The starting design is a nanobody set against a STAS domain-containing protein from Streptomyces, of which the sequence here may be a single domain.

Target: MSLDEAVLPRPASSADGGGEPPYDRIDGRVSGAVAVVQYEHDGAWVVVAYGSYDMDTIAPLEGALLTAARERPKVVLDASGVTFADSTFLNLLIRVHTATTLRVAAPRAQLRRLFEITGTDSVLGVRATVEDAVVS

Starting nanobody: EVQLVESGGGLVQPGRSLTLSCAASGFTVSTYDMGWYRQAPGKQRELVAAILGSLPSYADSVKGRFTISRDNAKNSIYLQMNSLRPEDTALYYCAARDPDKPGGMSYWGQGTQVTVSS

Structure prediction before any mutation:
Amino acid sequence: MSLDEAVLPRPASSADGGGEPPYDRIDGRVSGAVAVVQYEHDGAWVVVAYGSYDMDTIAPLEGALLTAARERPKVVLDASGVTFADSTFLNLLIRVHTATTLRVAAPRAQLRRLFEITGTDSVLGVRATVEDAVVS
Amino acid sequence: EVQLVESGGGLVQPGRSLTLSCAASGFTVSTYDMGWYRQAPGKQRELVAAILGSLPSYADSVKGRFTISRDNAKNSIYLQMNSLRPEDTALYYCAARDPDKPGGMSYWGQGTQVTVSS
């Protein structure tokens, strides 16, 4: 069981890495406690996405990405843990793209297919790894 | 020198339509990601519509009512705004993203006011 499955979309968390690290303890009484994992890597701000994203689950990632886009000159979305995404996720990435330099790292097959069928792979900066996304 | 000049704003009644225009100079509109933003008093500027390559994208609040388009012959983009509502009242800006520069939108127009009031 990978750590990726332990990071679930949840209510908004700290926007800049000054907040708590990922919080995946499941205590049903902790509303809004799950932080989106974020860190700085060589001048880029990395935001980590995990699990399944749609209109019902996107809010914590949306908050983190839009805040990062306002504050950072380069944002890398680590998509290695994304198992499902729909047009809600894609529209969020487009908004981030217009606000800052965005790179999308390590998307899995379903997300790559979404980019291909929508034509967004030609406009989004997709990279095979986080390391490639940081430097290019 | 890059310039973006918006026009077409005005005062209209709810339910009516307006077309905003943005004339670009100093670059070719087909080579830049471009968009329309709006800012109401006391609010942050928000993306309304963008055209990225050939792909249009819209804020949820305007989908089905607004259409962005590009006219390469006139080196311009447009925003067709239908079924206008009072909450669409804002200063509308055209913006362009230089593909050779880091970050988001690099160039901004001065804005054109749209006021929707009964």
């Amino acid at each position: 069981m990978s750590l990726d499955e332990a990071v679930l979309p949840r209510p908004a968390s700290s926007a800049d890495g000054g907040g708590e690290p990922p919080y995946d303890r499941i205590d049903g009484r902790v509303s809004g406690a799950v932080a989106v994992v974020q860190y700085e890597h060589d001048g880029a701000w990395v935001v980590v996405a995990y699990g399944s994203y749609d209109m019902d689950t996107i809010a914590p990632l949306e908050g983190a990405l839009l805040t990062a886009a306002r504050e950072r000159p380069k944002v890398v979305l680590d998509a290695s843990g994304v198992t499902f995404a729909d047009s809600t996720f894609l529209n969020l990435l487009i908004r981030v793209h217009t606000a800052t330099t965005l790179r999308v790292a390590a998307p899995r097959a379903q997300l790559r297919r979404l980019f291909e069928i929508t034509g967004t792979d030609s406009v989004l900066g997709v990279r095979a790894t986080v390391e490639d996304a940081v430097v290019s | 020198e890059v310039q973006l000049v918006e026009s077409g704003g005005g005062l209209v009644q709810p339910g009516r339509s307006l077309t905003l225009s943005c004339a670009a100079s100093g670059f070719t509109v087909s080579t830049y990601d471009m968009g329309w933003y709006r800012q109401a008093p006391g609010k942050q500027r928000e993306l309304v519509a963008a055209i990225l390559g050939s792909l249009p994208s819209y804020a949820d609040s305007v989908k089905g009512r607004f259409t962005i388009s590009r006219d390469n012959a006139k080196n311009s983009i447009y925003l067709q705004m239908n079924s206008l509502r009072p909450e669409d009242t804002a200063l509308y800006y055209c913006a362009a993203r230089d593909p050779d520069k880091p970050g988001g939108m690099s160039y901004w127009g001065q804005g054109t006011q749209v006021t929707v009031s009964s």

Residues are numbered sequentially along each chain, not by an antibody scheme. All structures and outcomes are predictions, untested by experiment.

The nanobody sits on a largely helical patch. In its CDR2, L52 lies against target I94, H97 and V123, L55 against T120, and S57 against I94. D33 in CDR1 hydrogen-bonds to target H97. From the framework, Y37 hydrogen-bonds to target T98 and L47 rests on R95. In CDR3, the backbones of G103 and M105 bond to target T101 and T98, respectively.

## Design 1: L55Y

With L55Y, computed binding goes up sharply. The leucine in CDR2 touches only target T120. Tyrosine keeps that contact, extends across target L90, I94 and T118, and hydrogen-bonds to N91. Its ring and hydroxyl seem well matched to a hydrophobic helix face with a polar edge. This design becomes the running best.

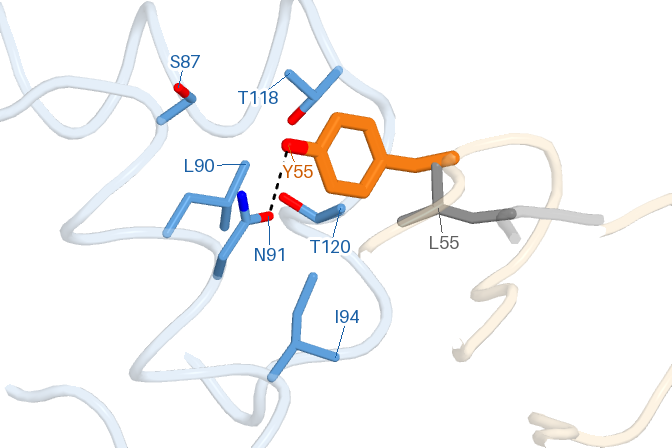
L55Y beside target L90, N91, I94, T118 and T120, with the old side chain gray, the new one orange and target residues blue. Dashes in these pictures mark polar contacts in a single prediction; the discussion ignores those that don't recur across predictions.

## Design 2: Y55F/S57Y/R97K

Y55F/S57Y/R97K is inferior to the running best by the score. F55 preserves the packing of Y55 but lacks its hydrogen bond to target N91. S57, which also bonds to N91 in the running best, gives way to a tyrosine that simply lies against N91, I94 and R95. In CDR3, K97 keeps the arginine's contacts with target H97 and adds a bond to the T100 backbone, while framework L47 gains target T98. Losing the bonds to N91 may outweigh these gains, though no mutation is isolated.

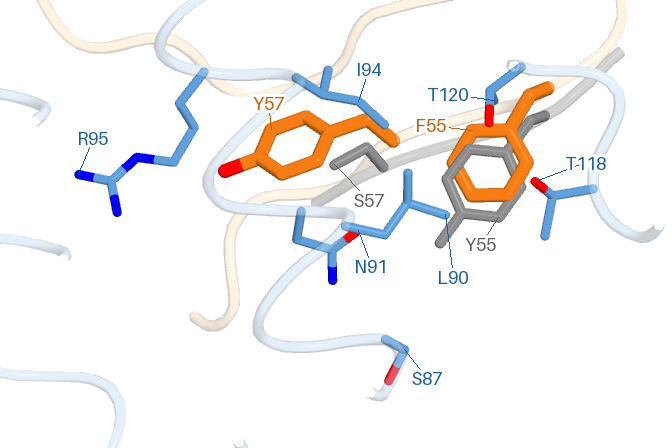
Y55F and S57Y with target L90, N91, I94, R95, T118 and T120.

## Design 3: R97Q

R97Q sends computed binding far down. The binder's arginine lies against target H97 and hydrogen-bonds to its backbone. Glutamine still bonds to H97, but the packing and the backbone bond are gone. Since H97 is near the end of a helix, a long, positive side chain may be better at reaching exposed carbonyls there.

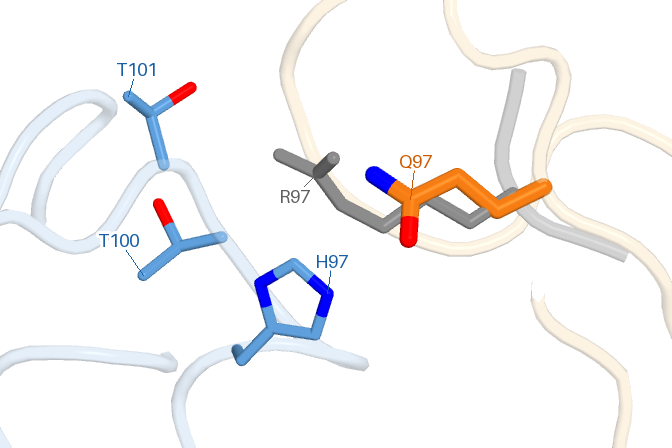
R97Q near target H97, T100 and T101.

## Design 4: S57Y/G103F/G104Q

By the score, S57Y/G103F/G104Q is far inferior. The nanobody can no longer be placed reliably, so its new contacts are unknown. In the running best, S57 bonds to target N91, the G103 backbone bonds to target T101, and G104 skims the target from H97 to T101. Large side chains on both glycines could disturb this close approach of CDR3.

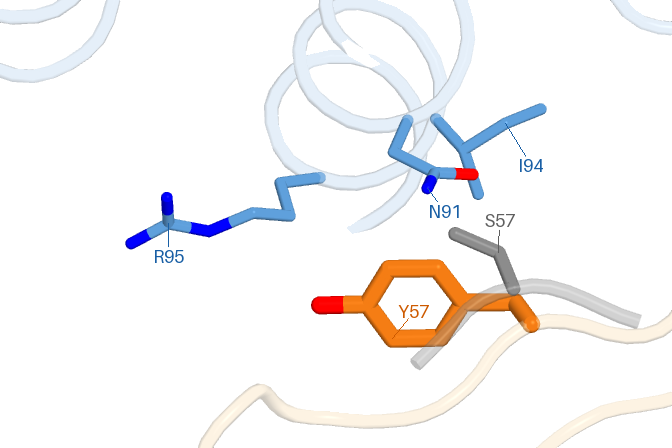
S57Y with target N91, I94 and R95.

## Design 5: G104N

Computed binding goes down steeply with G104N alone. Binder G104 only grazes the target, yet asparagine here leaves no dependable model of the complex. The contacts do not explain so large an effect. Glycine may be needed for its small size or for the backbone shape it allows.

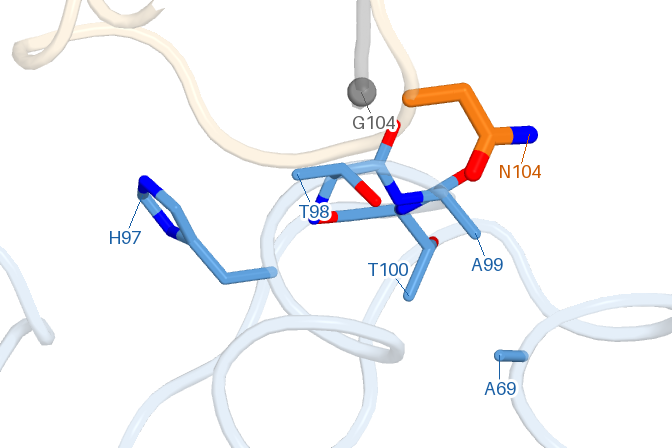
G104N, overlaid on the earlier design's pose, near target A69, H97, T98, A99 and T100.

## Design 6: D33L/S57F/R97K

D33L/S57F/R97K is about level with the running best by the score. L33 trades a hydrogen bond to target H97 for packing against H97 and T98. F57 covers target N91, I94 and R95 without the serine's bond, and K97 adds a bond to the target T100 backbone.

Nearby, binder S54 gains a bond to the target T118 backbone and Y37 loses its bond to T98. Binder L47 shifts from target R95 to T98, and L52 from H97 to L124. Gains and losses appear to cancel, and the running best still carries only L55Y.

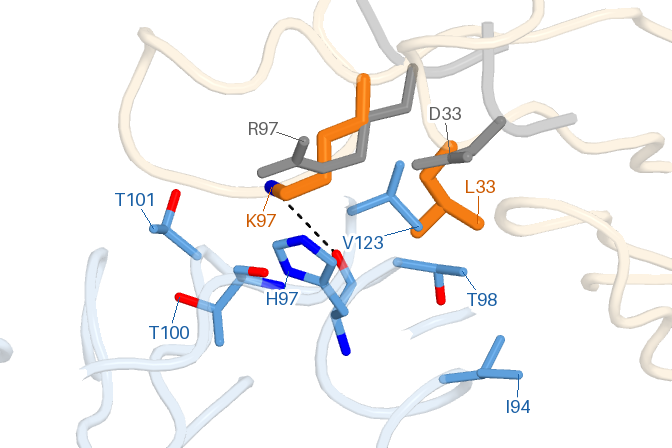
R97K and D33L with target I94, H97, T98, T100, T101 and V123.

## Design 7: A50H/Y55L/G103S

A50H/Y55L/G103S proves far inferior by the score, with no trustworthy placement. Returning to leucine presumably gives up the tyrosine's broad packing and its bond to target N91. Histidine may also crowd the spot where binder A50 brushes target I94 and T98, and serine may alter the CDR3 backbone at target T101.

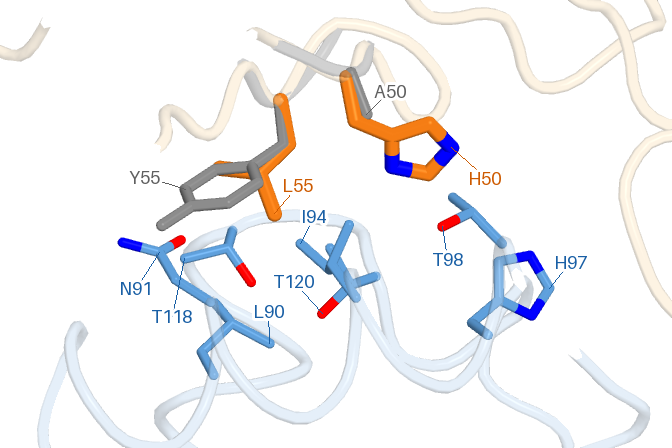
Y55L and A50H, overlaid on the earlier design's pose, with target L90, N91, I94, H97, T98 and T120.

## Design 8: Y55E/S57Y/R97K

Under Y55E/S57Y/R97K, computed binding goes far down, and the docking is uncertain. This differs from design 2 only in having glutamate instead of phenylalanine at binder position 55, and the setback is larger. A negative charge probably fits poorly where the ring covers target L90 and I94.

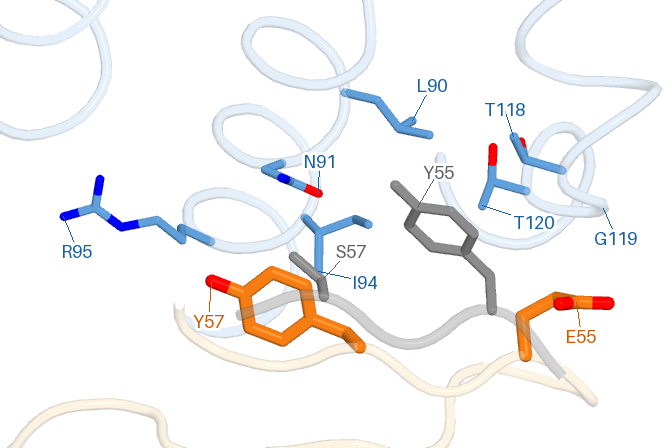
Y55E and S57Y near target L90, N91, I94, R95, T118 and T120.

## Design 9: Y55Q/G103T/M105L

The score puts Y55Q/G103T/M105L far below the running best. No reliable arrangement emerges. Glutamine can hydrogen-bond but lacks the ring that spans target L90, I94, T118 and T120. The other mutations change the CDR3 residues whose backbones hold target T101 and T98, so the harm could come from either loop.

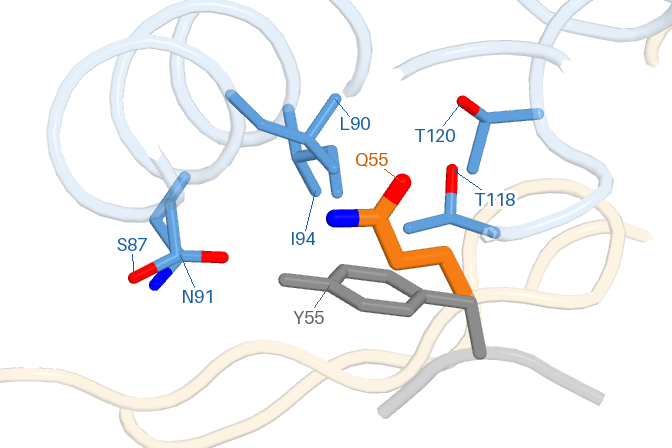
Y55Q, overlaid on the earlier design's pose, beside target L90, N91, I94, T118 and T120.

## Design 10: M105T

M105T by itself is far inferior by the score. The binder's methionine rests against target T98, and their backbones share a hydrogen bond. With threonine, the complex cannot be modelled with confidence. A short, branched side chain may lose the packing or strain the backbone pairing.

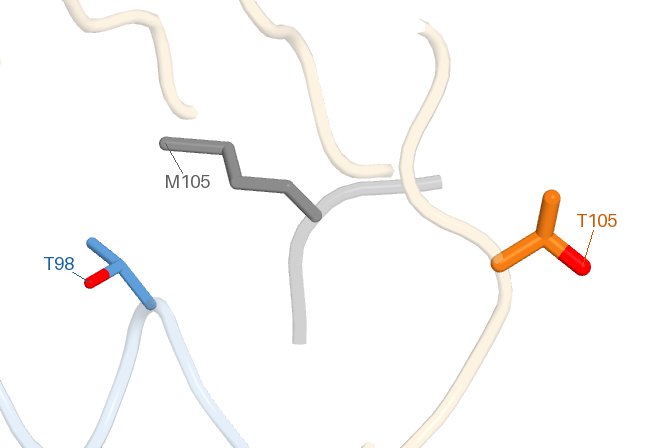
M105T, overlaid on the earlier design's pose, next to target T98.

## Design 11: L52F/S57L/G104S

Computed binding goes down heavily for L52F/S57L/G104S, and the nanobody's position is unresolved. Phenylalanine may be too bulky for the place L52 occupies among target I94, H97 and V123, and L57 cannot make the serine's bond to target N91. Binder G104, sensitive on its own in design 5, is also replaced, so the cause stays open.

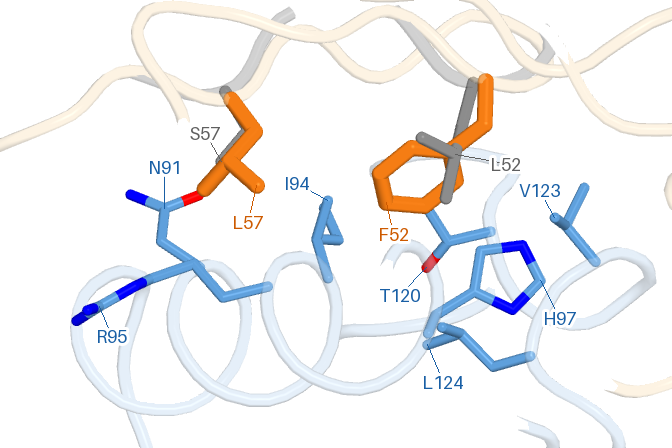
L52F and S57L, overlaid on the earlier design's pose, with target N91, I94, H97, V123 and L124.

## Design 12: D33L/L52F/G104A

D33L/L52F/G104A comes out far inferior by the score, without a credible docking. L33 is tolerated against target H97 and T98 in design 6, which points toward the other mutations. Either a ring at binder position 52 crowds target I94 and V123, or even a methyl group at 104 upsets CDR3, or perhaps both.

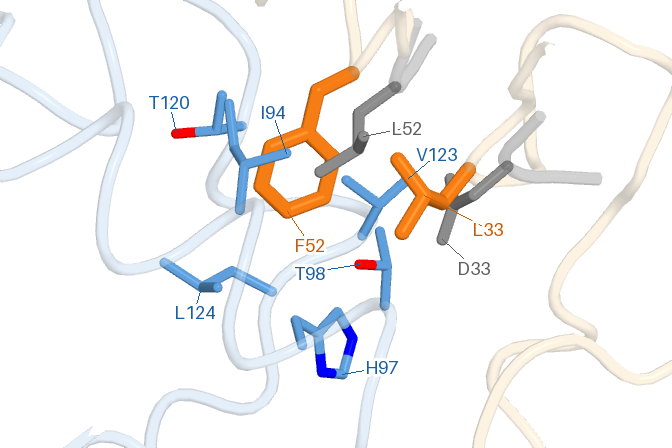
L52F and D33L with target I94, H97, T98, T120, V123 and L124.

## Design 13: Y55L/S57R/R97K

With Y55L/S57R/R97K, computed binding goes far down. The model is too uncertain to show contacts. K97 is compatible with a defined interface in designs 2 and 6, so the likelier cause lies in CDR2, which loses its aromatic ring and the hydroxyls facing target N91. Binder R57 might also be repelled by target R95.

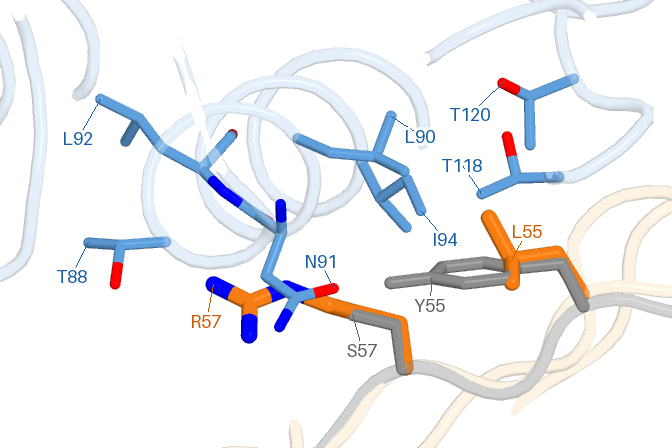
Y55L and S57R, overlaid on the earlier design's pose, near target L90, N91, I94, T118 and T120.

## Design 14: Y32E/D33L/R97K

Y32E/D33L/R97K is superior by the score. In CDR1, Y32 has no consistent contact, whereas E32 lies against target V123. L33 again exchanges a hydrogen bond for packing against target H97 and T98, and K97 bonds to the backbone of target T100 as well as H97. Binder L52 leaves target H97 and gains T120 and L124, and the backbone of binder K101 bonds to target T101.

Design 6 shares D33L/R97K and only breaks even, so the difference lies in adding E32, keeping S57, or both. All three mutations join L55Y in the running best.

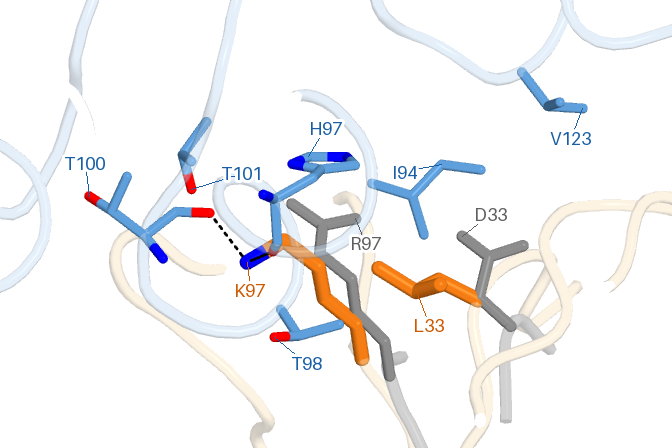
R97K and D33L beside target I94, H97, T98, T100, T101 and V123.

## Design 15: K97T

K97T takes computed binding far down from the new running best. Threonine only brushes target H97, and the lysine's bonds to the H97 and T100 backbones disappear. So does the bond from binder K101 to target T101. Together with R97Q, this suggests that the position needs length, positive charge or both.

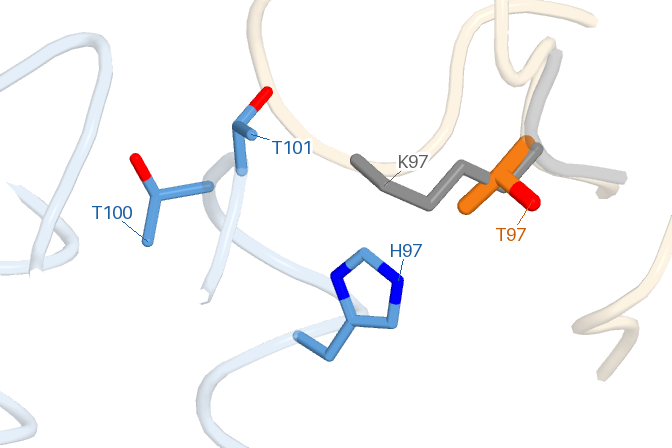
K97T near target H97, T100 and T101.

## Design 16: A50S/G103Y/M105S

By the score, A50S/G103Y/M105S is far inferior, and its placement is unreliable. In the running best, the G103 backbone pairs with those of target P73 and T101, and M105 holds target T98. Tyrosine could distort the former and serine weaken the latter. A50S changes a residue that only grazes target I94 and T98, and its share is unknown.

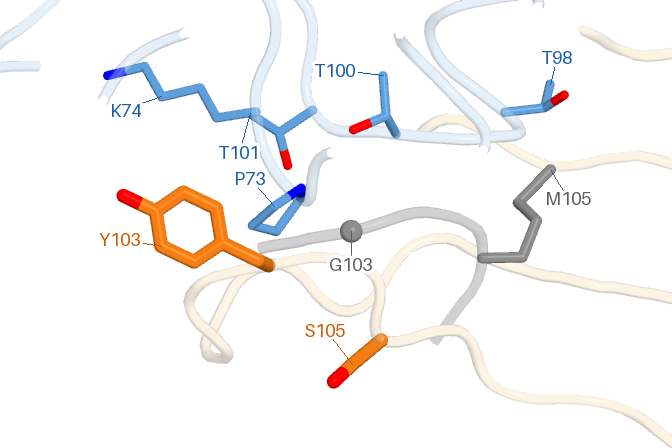
G103Y and M105S, overlaid on the earlier design's pose, with target P73, K74, T98, T100 and T101.

## What the predictions favor

The best overall is design 14, which carries Y32E/D33L/L55Y/R97K. It is far superior to the start by the score, and its interface is predicted with confidence.

Final nanobody: EVQLVESGGGLVQPGRSLTLSCAASGFTVSTELMGWYRQAPGKQRELVAAILGSYPSYADSVKGRFTISRDNAKNSIYLQMNSLRPEDTALYYCAAKDPDKPGGMSYWGQGTQVTVSS

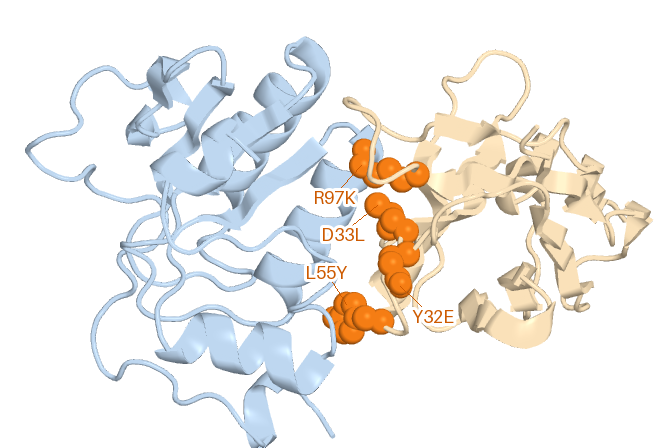
The whole final complex, with the target pale blue, the binder pale orange and side chains that differ from the start as orange spheres.

In CDR2, the predictions favor tyrosine at binder position 55, covering target L90, I94, T118 and T120 while bonding to N91. They also lean toward serine at 57, bonding to N91, and leucine at 52, against target I94, V123 and L124, though neither is varied alone. In CDR1, E32 against target V123 and L33 against H97 and T98 are supported only as part of a combination.

In CDR3, they favor lysine or arginine at binder position 97, reaching the target backbone at the helix end, along with glycine at 104 and methionine at 105. Glycine at 103, bonded to target P73 and T101, also looks worth keeping, although it is only replaced alongside other mutations. The clearest things to avoid are a shorter neutral residue at 97, asparagine at 104 and threonine at 105. Every design that removes the ring at 55 or adds a side chain to either glycine is also predicted to bind far less well.